Reading a minibinder interface on a glycosyltransferase

The target is a glycosyltransferase from Phnomibacter ginsenosidimutans, shown with this sequence: MFMFSGVLEEHKQPLVAYQLFKTIAQAAPGARMVFCGGGYLQPVIEQMAAADGLAAHVHCTGSIPKDEMKRHYQSAHFLLFQSKSEGWPKAVAESMFWGAIPVTREVSIVPEMLGQGERGILTKPNDAVAAMAERVLALWNDKAACQHMSTLCMEWSREFTLDKFEADLKKLI

The starting design is a 64-residue minibinder: GPDIADTLALVKEIPAAPKDAYLYPPRKLKLAMSQTRTILATASPKEAEDYKAEVRRLLAIYGH

Backbone model:
Amino acid sequence: MFMFSGVLEEHKQPLVAYQLFKTIAQAAPGARMVFCGGGYLQPVIEQMAAADGLAAHVHCTGSIPKDEMKRHYQSAHFLLFQSKSEGWPKAVAESMFWGAIPVTREVSIVPEMLGQGERGILTKPNDAVAAMAERVLALWNDKAACQHMSTLCMEWSREFTLDKFEADLKKLI
Amino acid sequence: GPDIADTLALVKEIPAAPKDAYLYPPRKLKLAMSQTRTILATASPKEAEDYKAEVRRLLAIYGH
Repeated sequence: MFMFSGVLEEHKQPLVAYQLFKTIAQAAPGARMVFCGGGYLQPVIEQMAAADGLAAHVHCTGSIPKDEMKRHYQSAHFLLFQSKSEGWPKAVAESMFWGAIPVTREVSIVPEMLGQGERGILTKPNDAVAAMAERVLALWNDKAACQHMSTLCMEWSREFTLDKFEADLKKLI
Repeated sequence: GPDIADTLALVKEIPAAPKDAYLYPPRKLKLAMSQTRTILATASPKEAEDYKAEVRRLLAIYGH
């Protein structure tokens, strides 16, 4: 299962995430993708999926409550998230917490979050979609490596919870 | 050194986040912890105790 999370608007680049999924699906015929969020690009994604014969494999949820978002993060193996800019990339942080491996552009704090590639796939603005897909497929086809990286994501993100912060602070006072 | 009022504002902001916002920006968490450690190490004994008392009060109100 692959996912995108965020507004379906140009600056989040959900169409790049779609092209990445399309390329992956050519070599992984059981692959499915969910786009979580609303935006003016939703009908464009649905039209592209229909034209590509992927309508049964691609689902757009629209804007959904946080409890439903959690279920999607829990079921996803990868977050395909090629946003051009982020302040605090909440989608990346939440995907890591629930074990979905981020495939994310090198912007803002993302390289630090992904441990320079230890906890996800860092992409550059000029990377070809086919090259990104090869990196994702290498993990997809290596279940032990995929599970290990997912575990590193979950372990790292748990250092930055509100619960841990409060517990650590209480030890100082 | 760290400004005590600014550090207390950050210490309040973090646990006051909505409960469903279970994650927080790592740089802010690290900053709050490092500034707390510095205040406790460098402030007068009275200032350090006043700081600890206020942090305990904020955690009692906003934490859990």

A binder loop carrying Y22, L23 and Y24 lies against target F97, W98 and L162, and pairs its backbone with target F160 and L162. The binder's second helix runs from target W88 across F165, L169 and L172, while its first and third helices flank this hydrophobic strip.

Every structure and every effect on binding here is a computational prediction, with nothing measured. Each design makes replacements in the incumbent, the best binder so far.

Q: Give me a call on A32T with L59M: keep, cut, or indifferent?

A: Cut; predicted binding worsens sharply. In the incumbent, A32 on the second helix touches target F165, and L59 on the third rests on target E166, L169 and K170. A branched threonine may crowd the first site, or a flexible methionine may fit the second poorly, but there is no reliable pose to check.

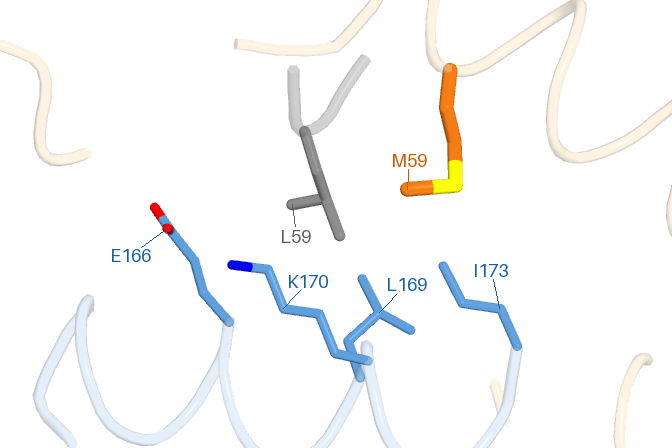
L59M, laid onto the earlier pose near target E166, L169 and K170, with the old side chain gray, the new one orange and target residues blue. The close-ups each come from a single predicted structure, whose polar contacts are dashed; the discussion ignores those that don't recur across predictions.

Q: Does Y22F with L23A undermine what the incumbent does well?

A: Yes, badly, in the prediction, and the binder's placement becomes uncertain. Phenylalanine lacks the hydroxyl that lets Y22 hydrogen-bond to target W98. Alanine removes most of a side chain that touches target A93, E94, F97, F160 and T161. Either loss could loosen the loop.

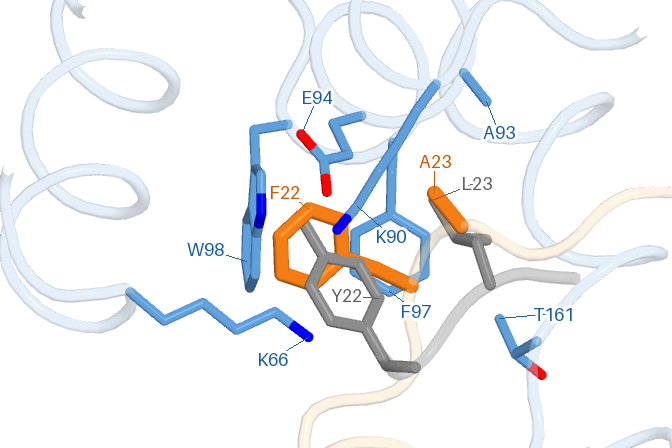
Y22F and L23A beside target A93, E94, F97 and W98.

Q: What consequence does D20E with M33H have for binding?

A: Binding is predicted to weaken. The longer E20 in the loop reaches target K66, which D20 only grazes. On the second helix, however, H33 keeps target D168 and L172 while losing F165 and L169. A polar ring probably suits this hydrophobic patch less than methionine does.

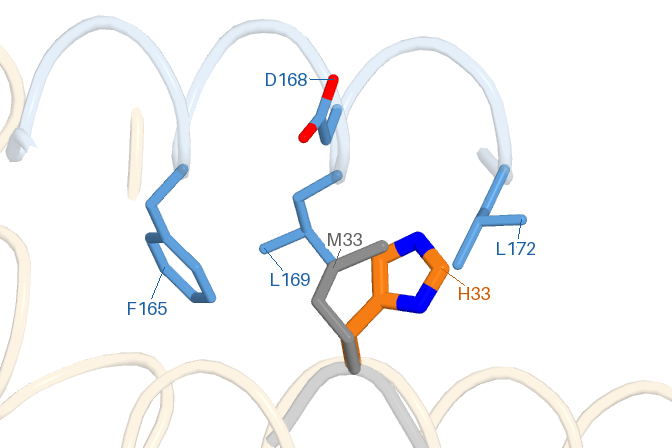
M33H among target F165, D168, L169 and L172.

Q: Keep or cut Y24P?

A: Cut; computed binding falls steeply, with no dependable pose. The binder's Y24 touches target L162 and shares a backbone hydrogen bond with target F160. Proline has no amide hydrogen and restricts the chain, so it likely disrupts that pairing.

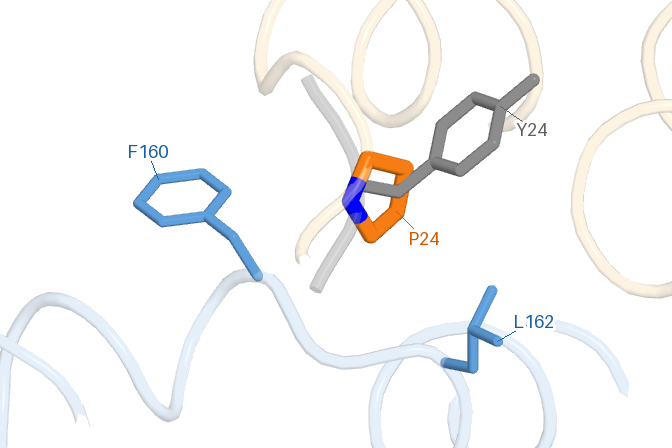
Y24P beside target F160 and L162.

Q: Does P25D with M33L undermine the incumbent?

A: No, it builds on it in the prediction, and both replacements carry forward. D25 rests on target W88 as the proline does. L33 gives up target L172 but holds F165, D168 and L169, suiting their largely nonpolar surface. The binder's P26 gains target I109, and its R27 trades a salt bridge with target E112 for a hydrogen bond to the backbone of target G87. The credit belongs to the pair.

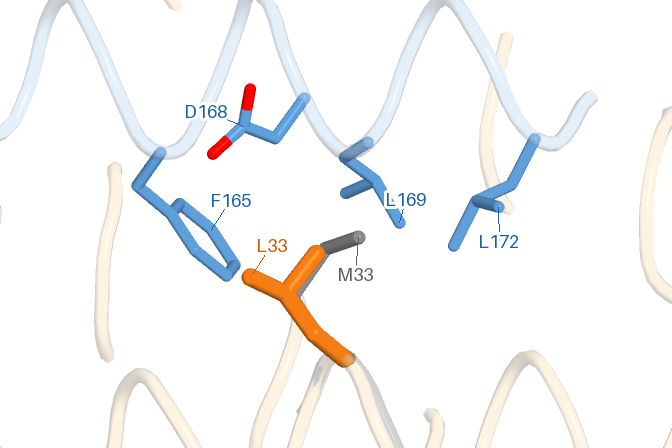
M33L among target F165, D168, L169 and L172.

Q: What does R27L with H64F do to binding?

A: Predicted binding becomes much weaker, and no clear pose emerges. A leucine side chain cannot make R27's hydrogen bond to target G87. At the binder's tail, H64 touches target L162 and bonds through its backbone to target E166, an arrangement phenylalanine might disturb. Either could be responsible.

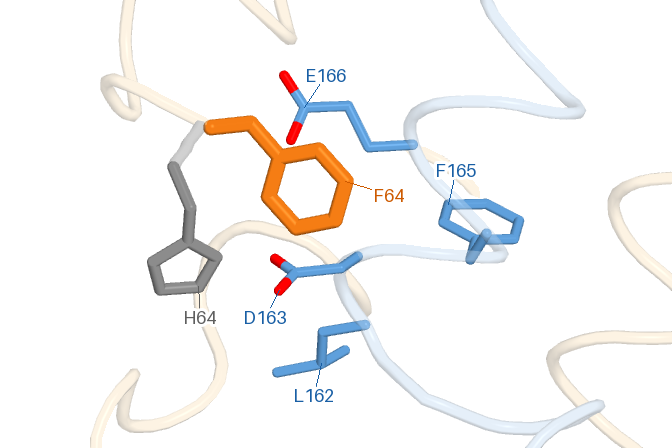
H64F near target L162, D163, F165 and E166.

Q: What is your call on A21D?

A: Keep; modelled binding improves, and this becomes the incumbent. The loop's A21 only brushes target L162, whereas D21 forms salt bridges with target K66 and K90. The gain likely comes from placing a negative charge within reach of both lysines.

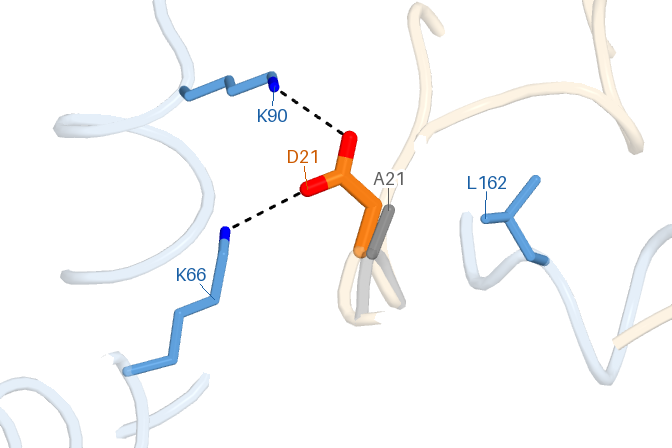
A21D with target K66, K90 and L162.

Q: Does Y22R with Y24P undermine the incumbent's hold?

A: Yes, the predicted hold is weaker. R22 loses the tyrosine's contacts, including its hydrogen bond to target W98, and brings positive charge close to target K66. P24 touches target T161 and L162 but loses the backbone bond to F160. The binder's D21 also loses its bridge to K66, so several of the loop's anchors go together.

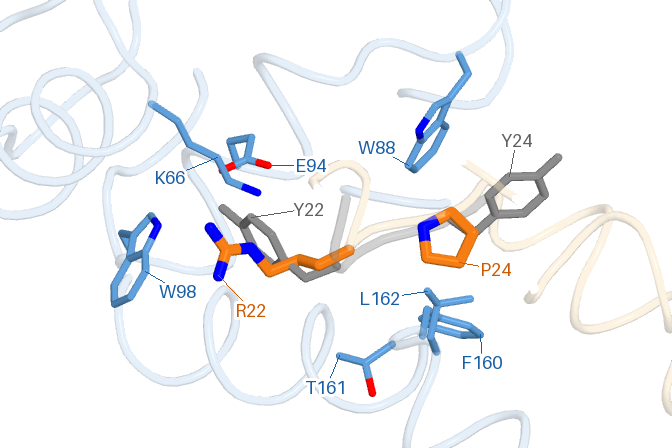
Y22R and Y24P near target K66, W98, F160 and L162.

Q: How does D20N with D21S affect binding?

A: Binding is expected to become far weaker. N20 still touches target K66, but S21 barely reaches target K90 and L162, and both salt bridges disappear. Removing two negative charges beside the lysines probably explains much of the drop.

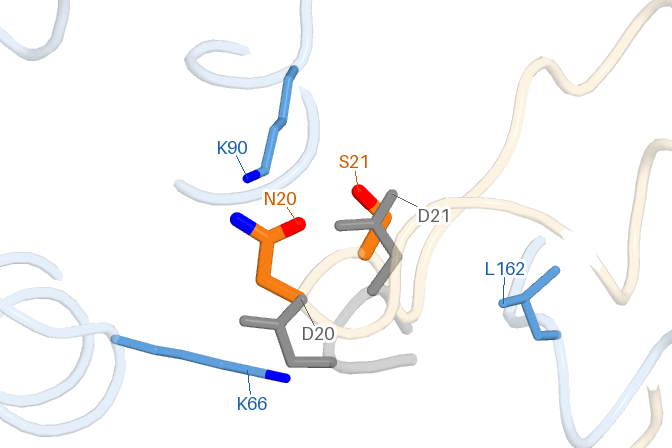
D20N and D21S beside target K66, K90 and L162.

Q: Is Y22K with T36M one to keep or to cut?

A: Cut; predicted binding worsens greatly. K22 keeps the backbone bond with target L162 and finds a salt bridge with target D163, but abandons E94, F97 and W98. On the second helix, M36 retains target L172 and loses L169. The new charge pair apparently cannot repay these losses.

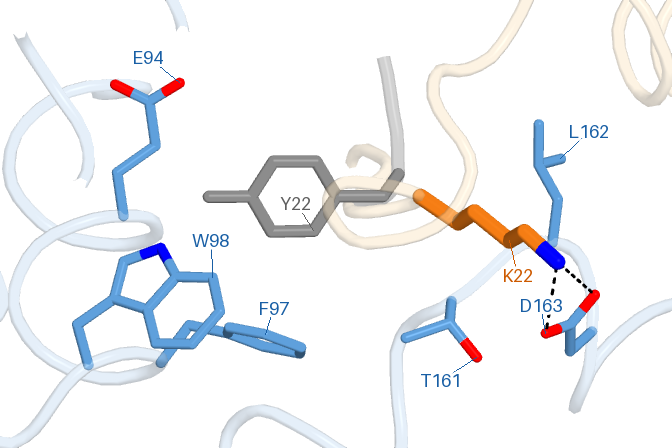
Y22K near target F97, W98, L162 and D163.

Q: Does D25F with R27M undermine the incumbent?

A: Yes, severely, according to the prediction. The binder shifts: F25 leaves target W88, and M27 exchanges target G87 and I109 for A93, F97, W156 and S157. The binder's D21 loses both salt bridges, and its Y22 loses the bond to target W98. The added hydrophobic groups may favor a placement that sacrifices these polar anchors.

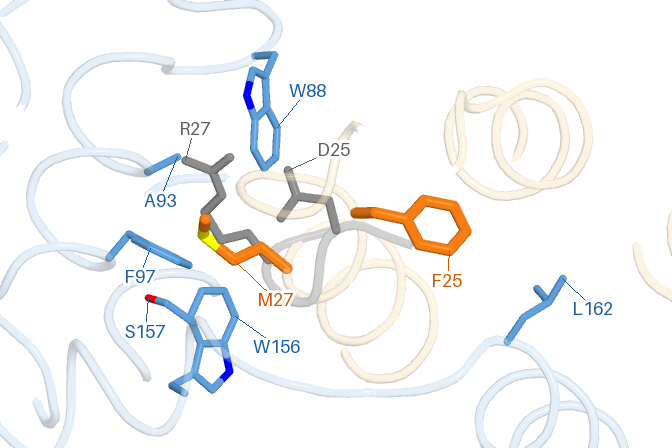
D25F and R27M near target W88, F97 and W156, with the old binder laid onto the new pose.

Q: What follows for binding from Y24F with D25Y?

A: Computed binding becomes much weaker, leaving no trustworthy pose. Position 24, beside target F160 and L162, loses its hydroxyl, while position 25, against target W88, swaps a small acid for a large ring. Crowding is plausible, but the two effects cannot be separated.

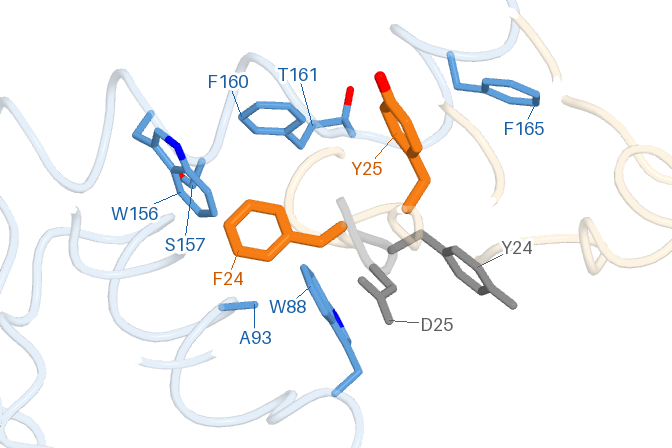
Y24F and D25Y near target W88, W156 and F160.

Q: Give me a call on D25N with R27G.

A: Cut; predicted binding drops sharply, and the pose is unresolved. Asparagine keeps roughly the shape that D25 presents to target W88. Glycine removes the side chain reaching target G87 and I109, and may also destabilize the start of the binder's second helix.

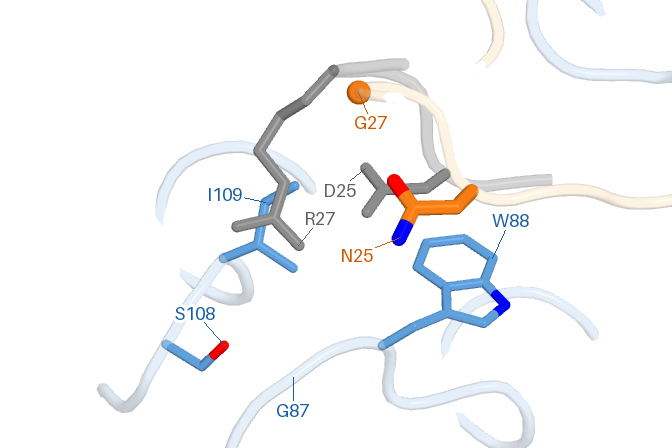
D25N and R27G near target G87, W88 and I109.

Q: Does Y22R alone undermine the incumbent?

A: Yes, predicted binding declines. R22 preserves the backbone bond with target L162 and touches F97 and T161, but loses E94 and the hydrogen bond to W98. This isolates position 22 and suggests that a flexible cation is a poor substitute for a ring with a hydroxyl.

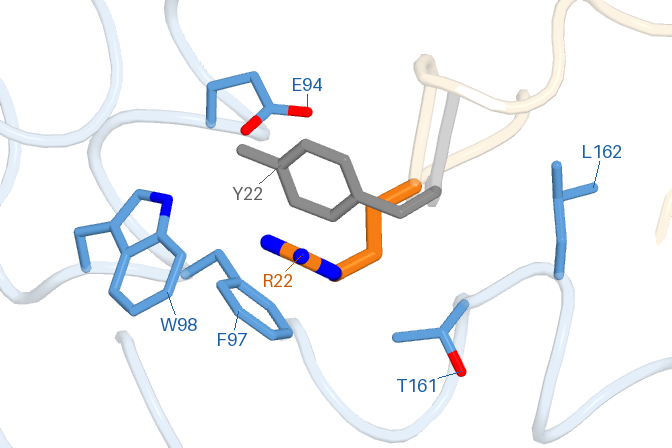
Y22R beside target E94, F97, W98 and L162.

Q: What consequence does D20E with D25F have?

A: Modelled binding becomes far weaker. E20 hardly touches target K66, and F25 hardly touches target W88. The binder's P26 also loses target I109, and its R27 loses the bond to target G87. A bulky ring at 25 may pry this corner away, though the glutamate could contribute.

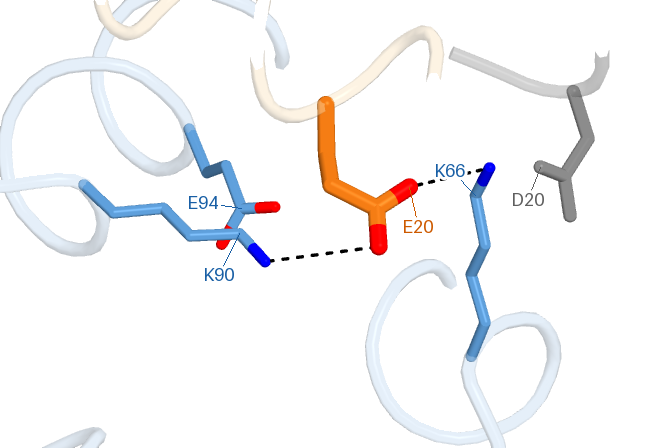
D20E near target K66, K90 and E94, with the old binder laid onto the new pose.

Q: Would you keep or cut L23Y with D25L?

A: Cut; predicted binding is much worse, with no convincing placement. L23 fits against target A93, E94, F97 and T161, where tyrosine may be too large. Leucine at 25 puts a bulkier, nonpolar group against target W88. Both explanations remain guesses.

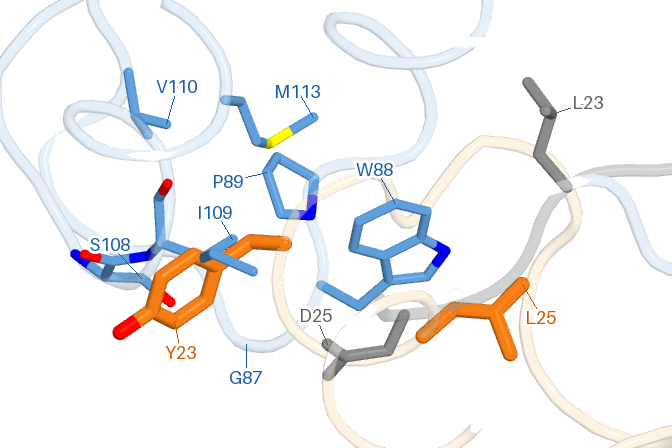
L23Y and D25L, laid onto the earlier pose near target G87, W88 and I109.

Q: Does P15L with K30N undermine the incumbent?

A: No, it is predicted to build on it, and both replacements are kept. On the first helix, L15 settles against target F165 and E166, which proline barely reaches, and the binder's A17 gains target L162. On the second helix, N30 gives up a salt bridge with target E112 and most contact with target F160. Better hydrophobic coverage may outweigh those losses, although neither replacement is tested alone.

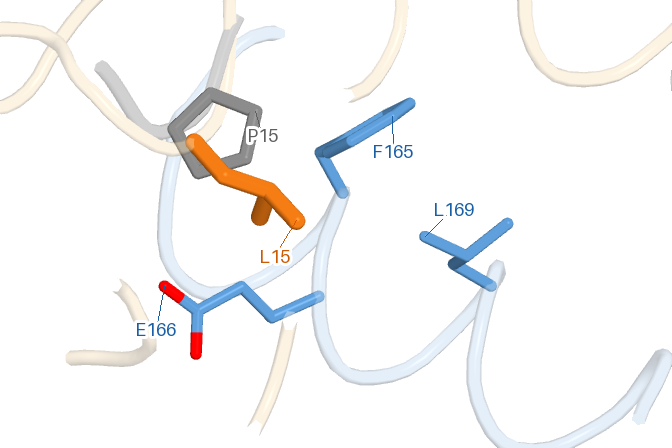
P15L beside target F165, E166 and L169.

Q: What does D25N alone do to binding?

A: Essentially nothing; predicted binding is about the same, and the incumbent retains D25. N25 rests on target W88 just as aspartate does, so the charge seems dispensable. That points to R27G as the likelier cause of the earlier pair's drop, though the incumbent has changed since then.

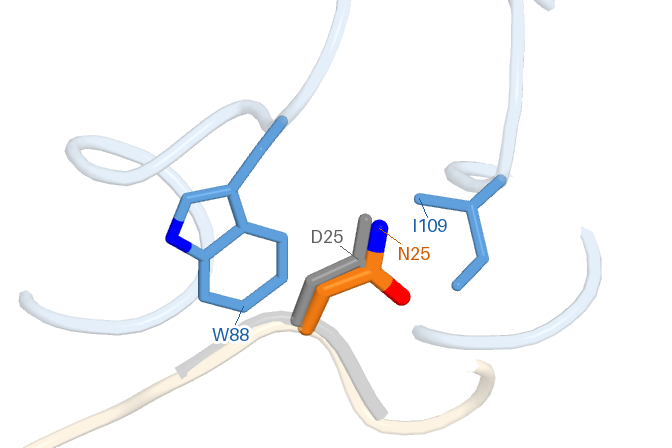
D25N beside target W88 and I109.

Q: Keep, cut, or indifferent on Y24F?

A: Cut; predicted binding worsens. F24 keeps both the backbone bond with target F160 and the contact with target L162, so its own contacts do not explain the result. Nearby, binder A17, Y22 and P26 lose target L162, E94 and W156 respectively, hinting that the hydroxyl helps set the loop's shape.

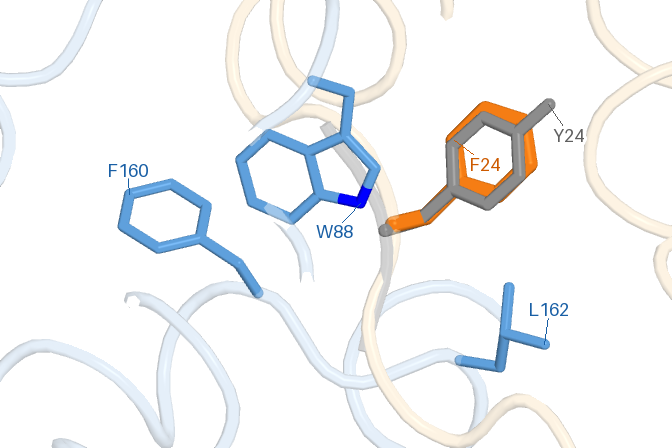
Y24F near target W88, F160 and L162.

The best design overall carries P15L, A21D, P25D, K30N and M33L. It is predicted to bind far better than the start, with a confidently modelled interface: GPDIADTLALVKEILAAPKDDYLYDPRKLNLALSQTRTILATASPKEAEDYKAEVRRLLAIYGH

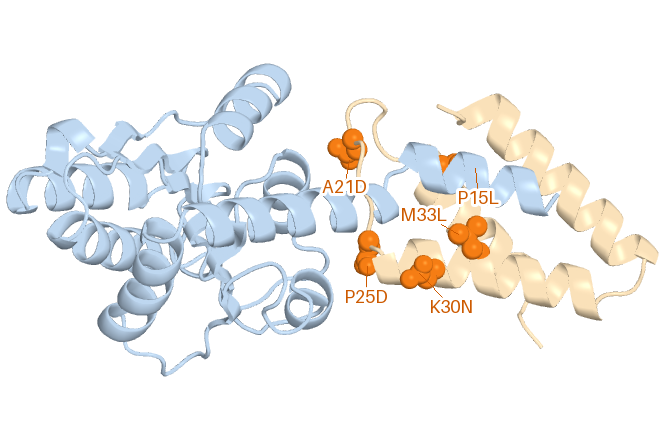
The final complex, with the target pale blue, the binder pale orange and side chains that differ from the start as orange spheres.

The predictions favor a binder whose loop pairs its backbone with target F160 and L162. In that loop they favor aspartate at 21 for target K66 and K90, tyrosine at 22 for target F97 and W98, leucine at 23 and tyrosine at 24. Position 25 appears to want a compact residue against target W88, with aspartate and asparagine about equal. Arginine at 27 reaches target G87 and I109, and every design replacing it fares far worse, although always with a second change.

Along the helices, the predictions favor nonpolar coverage of target F165, L169, L172 and I173, including leucines at binder positions 15, 33 and 59. They disfavor positive charge at 22, proline or phenylalanine at 24, and designs that remove the acid at 21, put bulk at 25 or place histidine at 33.